# An antibody Fv against a HicB-family antitoxin

An aspartate on a β-strand stands out in this site, with more acidic residues around it and a helix alongside. The target is a HicB-family antitoxin from Lactobacillaceae, and the binder is an antibody Fv. All structures and changes in binding here come from computation, not experiment.

Target: MKKKFQNVVDAYPVIISYDSNETEYPYFAHIVDLDSDTTGQSLEDVIKMARCAIGDEIIARQDEGLDVPKASRNVQADSKDDIVTYIDINVNKYRATIDNRTVKKTVTIPSYLNELGQEKGINFSEALTNTLREKLNI

Starting design: VH: EVQLQESGPGLVKPSQSLSLTCTVTGYSFARSRRLNWLRQLPGNKLEWMGYILAQGAHLYNPSLKRRISITRDTSKNQFFLQLNSVTTEDTATYYCARGVSRNRNRAIYWGQGTSVTVSS VL: DIQMTQTTSSLSASLGDRVTISCRASQDINNYLNWYQQKPDGTVKLLIYYASNLESGVPSRFSGSGSGTDYSLTISNLDQDDIATYFCQQSKDRRLTFGGGTKLEIK

Binder residues carry HC (heavy chain) or LC (light chain), numbered sequentially along each chain; unprefixed residues are the target's. Each mutant is compared with the parent, the best design so far.

## 1. HC positions 101 and 104

With HC serine 101 to threonine and HC arginine 104 to tyrosine, predicted target engagement is reduced relative to the parent. In the parent, HC Ser101 hydrogen-bonds to Asp35, while HC Arg104 forms a salt bridge with Asp78 and lies against Ile15 and Val32. Tyrosine cannot supply that charge, but the mutant has no reliable pose to confirm the cause.

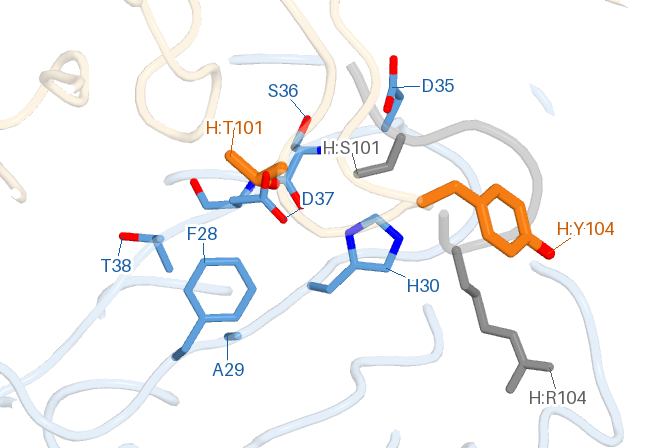
HC serine 101 to threonine and HC arginine 104 to tyrosine, overlaid on the parent's pose near Asp35 and Asp37, with old side chains gray, new ones orange and target residues blue. Each close-up shows one of several predicted models, with close polar atoms joined by dashes; the discussion ignores those that don't recur across predictions.

## 2. HC position 27 and LC position 32

As far as binding goes, HC tyrosine 27 to tryptophan with LC tyrosine 32 to glycine is predicted to be detrimental. HC Tyr27 only grazes Glu64, whereas LC Tyr32 hydrogen-bonds to Asp78. Losing that hydroxyl is a plausible cost, though the mutant's placement is uncertain.

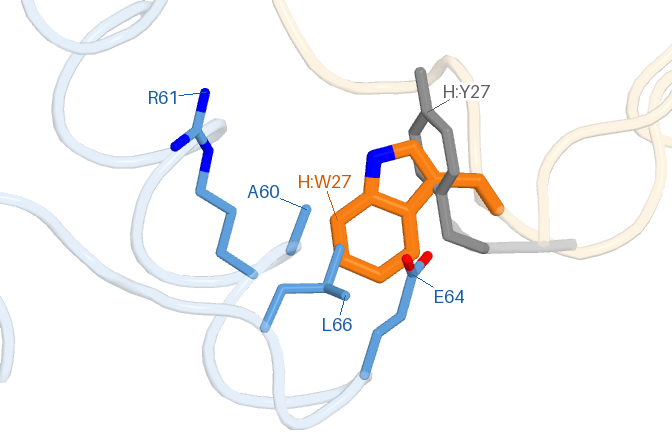
HC tyrosine 27 to tryptophan, overlaid on the parent's pose near Arg61 and Glu64.

## 3. HC positions 27 and 101

If you mutate HC tyrosine 27 to lysine and HC serine 101 to leucine, predicted binding goes down. Leucine has no hydroxyl to offer Asp35, and lysine replaces a ring that scarcely meets the target. Without a dependable pose, neither mutation can be singled out.

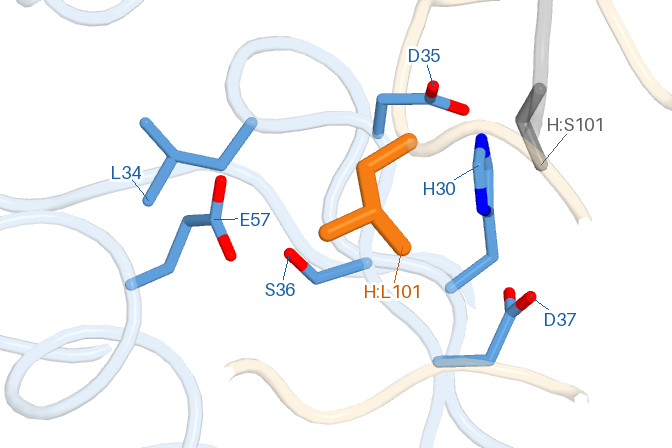
HC serine 101 to leucine, overlaid on the parent's pose near His30 and Asp35.

## 4. HC positions 32 and 53

If HC serine 32 to arginine and HC leucine 53 to asparagine are introduced, the predicted verdict is impairment. HC Ser32 hydrogen-bonds to Ser36 and pairs backbone to backbone with Asp37, while HC Leu53 rests on Thr38 and Thr39. Both mutations may disturb the fit along this strand, but no convincing pose emerges.

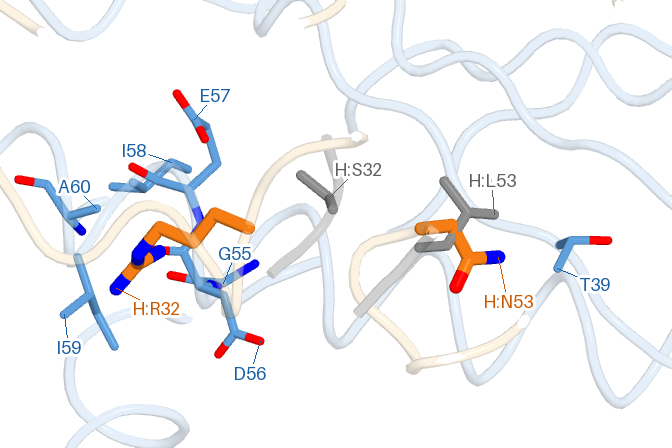
HC serine 32 to arginine and HC leucine 53 to asparagine, overlaid on the parent's pose near Thr39, Asp56 and Glu57.

## 5. HC positions 32 and 59

HC serine 32 to histidine with HC leucine 59 to asparagine leaves predicted engagement comparable to the parent. HC His32 keeps the backbone bond to Asp37 and trades Ser36 for packing on Ala53 and a hydrogen bond to Asp56. HC Asn59 loses most of leucine's contact with Glu22, and HC Ser101 loses a bond to Asp35. Gains and losses apparently cancel, and the starting design remains the parent.

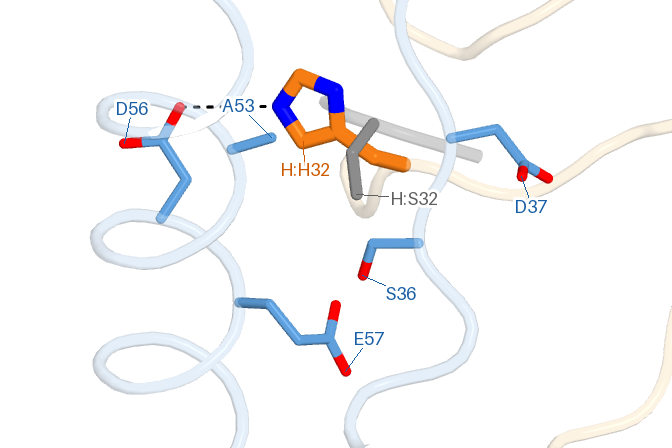
HC serine 32 to histidine, with Asp37, Ala53 and Asp56.

## 6. HC positions 32 and 101

For binding, HC serine 32 to glycine with HC serine 101 to threonine is predicted to be neutral. Both positions give up their hydrogen bonds to the Asp35–Asp37 stretch and only brush the target, and HC Ser28 loses a bond to Glu64. The contacts do not explain why this costs so little. The parent stays.

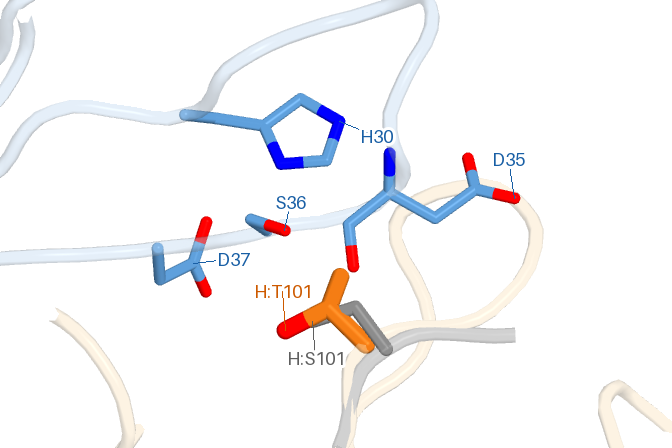
HC serine 101 to threonine near His30 and Asp35, with the parent overlaid on the mutant's pose.

## 7. HC position 29 and LC position 93

Mutate HC phenylalanine 29 to histidine and LC aspartate 93 to arginine, and predicted binding goes up. Neither old residue holds a steady contact; HC His29 now just reaches Glu57 and Ala60, and LC Arg93 still makes none. Elsewhere, HC Tyr27 gains a hydrogen bond to Glu57 and the HC Ser32 backbone gains one to Ser36. The benefit may be indirect, through loop shape or a more positive charge facing an acidic site. Both mutations carry forward.

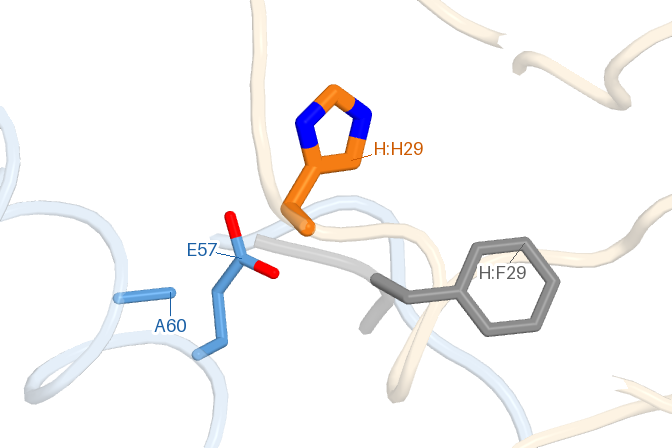
HC phenylalanine 29 to histidine, with Glu57 and Ala60.

## 8. HC positions 55 and 57

With HC glutamine 55 to leucine and HC alanine 57 to glutamine, the predicted verdict is improvement. HC Gln55 lies against Met49 and bonds to Asp56; leucine gives up that bond but covers Met49, Cys52 and Ala53, a nonpolar patch on the helix. HC Ala57 hardly reaches Thr39, whereas glutamine hydrogen-bonds to Thr38 and Thr39, including the latter's backbone. Each side chain seems well matched to its surface, though the pose also shifts and LC Arg93 gains a salt bridge with Asp19. This mutant becomes the parent.

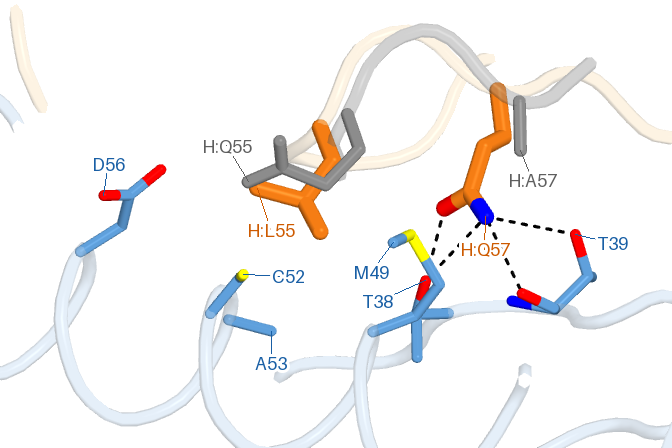
HC glutamine 55 to leucine and HC alanine 57 to glutamine, with Thr38, Thr39, Met49, Cys52 and Ala53.

## 9. HC positions 57 and 100

The predicted effect of HC glutamine 57 to serine with HC valine 100 to isoleucine is reduced engagement. HC position 100 only skims Asp35 with either residue, while HC Ser57 loses the bonds to Thr38 and Thr39. Serine, like the earlier alanine, is probably too short to reach them.

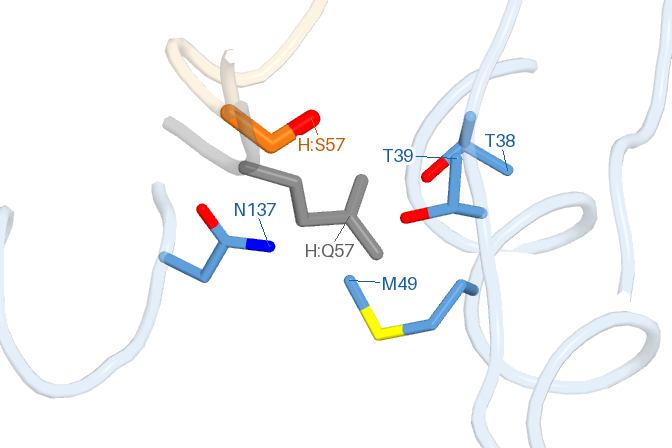
HC glutamine 57 to serine, with Thr38 and Thr39.

## 10. HC positions 32 and 53

HC serine 32 to glycine with HC leucine 53 to isoleucine is predicted to be strongly beneficial. HC Ser32 has no steady contact in this parent, and glycine restores the backbone pairing with Asp37. HC Ile53 sits on Asp37 and Thr38, as leucine does. The pose shifts, HC Arg33 gains a salt bridge with Asp35, and LC Arg93 loses its own with Asp19. Glycine may let the loop settle against the strand, but its neutral showing in mutant 6 suggests that context or the isoleucine matters too. Both mutations are kept.

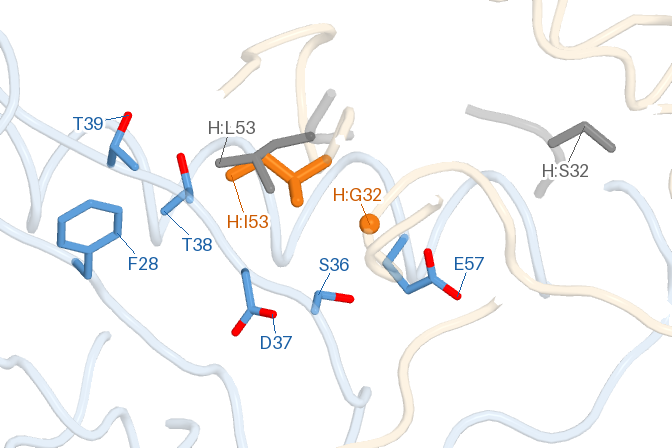
HC serine 32 to glycine and HC leucine 53 to isoleucine, with Ser36, Asp37 and Thr38.

## 11. HC positions 34 and 54

If you mutate HC arginine 34 to glutamate and HC alanine 54 to glutamate, predicted binding falls sharply. The salt bridge from HC Arg34 to Asp37 becomes a meeting of like charges. HC Glu54 lands near Glu57 and loses alanine's backbone bond to Asp37, while HC Gly32 and HC Ile53 also let go of Asp37. Repulsion probably drives the loops off the strand.

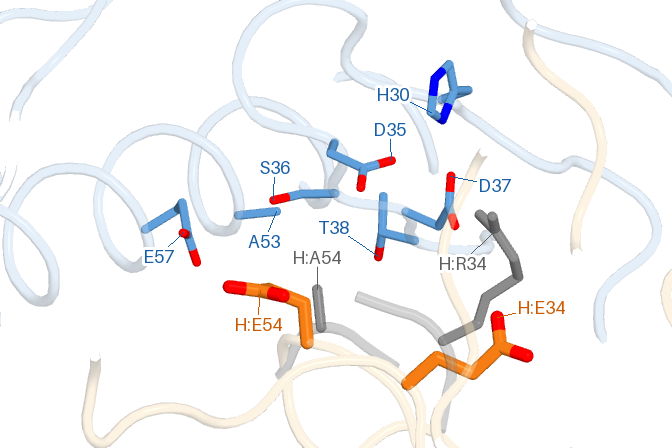
HC arginine 34 to glutamate and HC alanine 54 to glutamate, with Asp37 and Glu57.

## 12. HC positions 31 and 101

Introducing HC arginine 31 to serine and HC serine 101 to threonine brings a predicted impairment. HC Thr101 improves on serine's faint contact, packing against His30 and hydrogen-bonding to Asp35. However, HC Ser31 loses arginine's packing on Ala60, and the salt bridge from HC Arg33 to Asp35 disappears. These losses, with the drop in positive charge, may outweigh the new bonds.

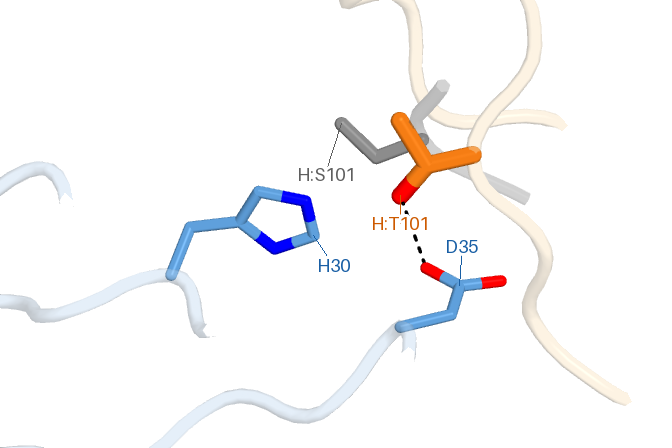
HC serine 101 to threonine, with His30 and Asp35.

## 13. HC positions 27 and 33

After HC tyrosine 27 to glutamate and HC arginine 33 to threonine, predicted engagement is comparable to the parent. HC position 27 goes from grazing Arg61 to no steady contact. HC Thr33 replaces the Asp35 salt bridge with hydrogen bonds to that residue's side chain and backbone, so a neutral donor seems to suffice here. The parent is retained.

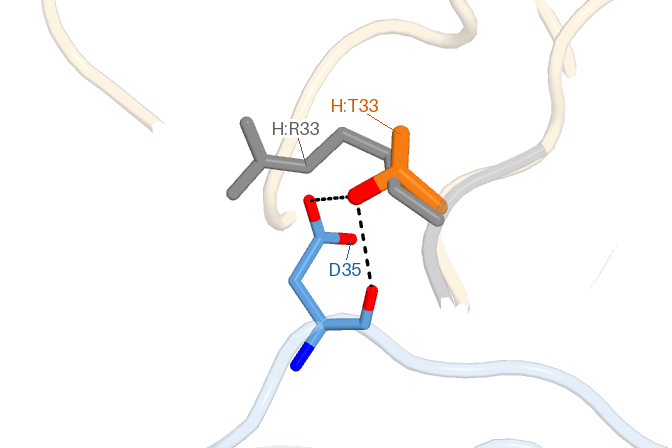
HC arginine 33 to threonine, with Asp35.

## 14. HC positions 29 and 32

Where binding is concerned, HC histidine 29 to serine with HC glycine 32 to alanine is predicted to be detrimental. HC position 29 touches the target only lightly either way. HC Ala32 loses the backbone bond to Asp37, and HC Arg31 ends up near the like-charged Arg61. In this pose, even a methyl group may hinder the backbone pairing.

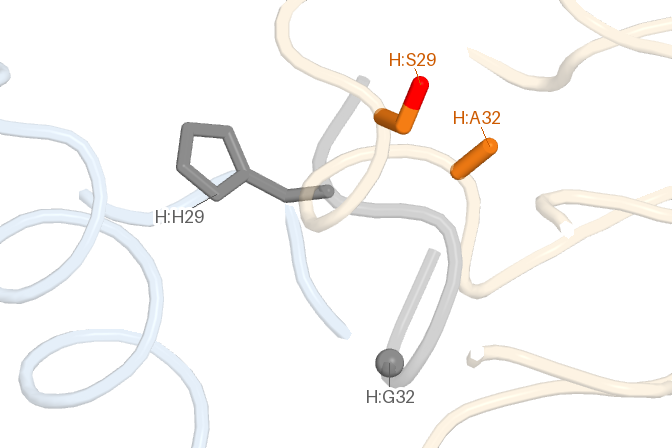
HC histidine 29 to serine and HC glycine 32 to alanine, with the parent overlaid on the mutant's pose and no target residue near enough to draw.

## 15. HC position 32 and LC position 93

Mutate HC glycine 32 to serine and LC arginine 93 to lysine, and predicted binding goes down. LC Lys93 keeps the charge and a marginal contact with Asp19. HC Ser32 loses the Asp37 backbone bond, and a new salt bridge from HC Arg104 to Asp78 does not make up the difference. With such a conservative partner mutation, losing glycine is the likelier cause.

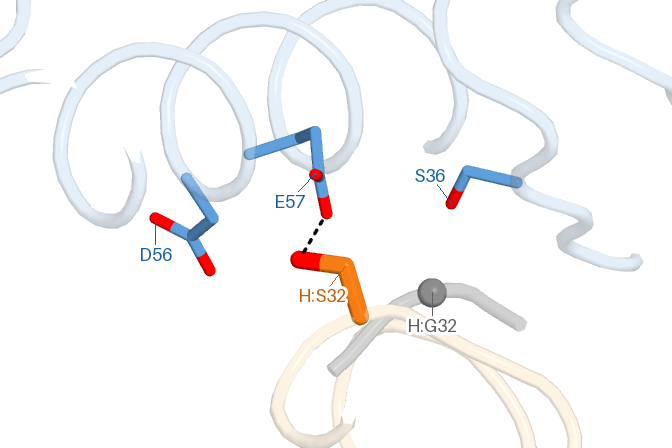
HC glycine 32 to serine, with Ser36, Asp56 and Glu57.

## What this target wants

The best design overall is mutant 10, with a confidently modelled interface and far better predicted binding than the start. It carries HC His29, HC Gly32, HC Ile53, HC Leu55, HC Gln57 and LC Arg93.

Final design: VH: EVQLQESGPGLVKPSQSLSLTCTVTGYSHARGRRLNWLRQLPGNKLEWMGYIIALGQHLYNPSLKRRISITRDTSKNQFFLQLNSVTTEDTATYYCARGVSRNRNRAIYWGQGTSVTVSS VL: DIQMTQTTSSLSASLGDRVTISCRASQDINNYLNWYQQKPDGTVKLLIYYASNLESGVPSRFSGSGSGTDYSLTISNLDQDDIATYFCQQSKRRRLTFGGGTKLEIK

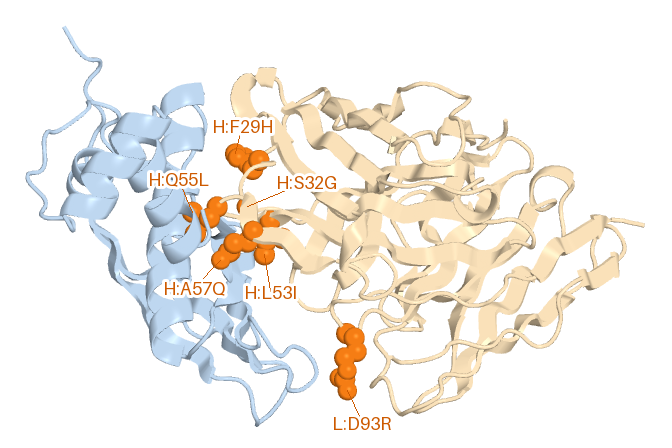
The whole final complex, with the target pale blue, the binder pale orange and side chains that differ from the start as orange spheres.

The predictions favor an interface built around Asp37, with backbone bonds from HC Gly32 and HC Ala54, a salt bridge from HC Arg34 and nonpolar packing from HC Ile53. Beside these, they favor leucine at HC position 55 for Met49, Cys52 and Ala53, and a long polar side chain at HC position 57 for Thr38 and Thr39. Asp35 accepts either arginine or threonine at HC position 33. At the edges, HC Arg106 and LC Tyr32 hold Asp78, HC Arg31 rests on Ala60, and LC Arg94 on Phe28.

The predictions disfavor acidic side chains facing Asp37 and Glu57, and shortening HC Gln57. They also disfavor alanine or serine at HC position 32 in the final pose, although serine and histidine both pair with Asp37 in the starting framework. Every mutation comes with a partner, so these preferences for individual residues remain inferences.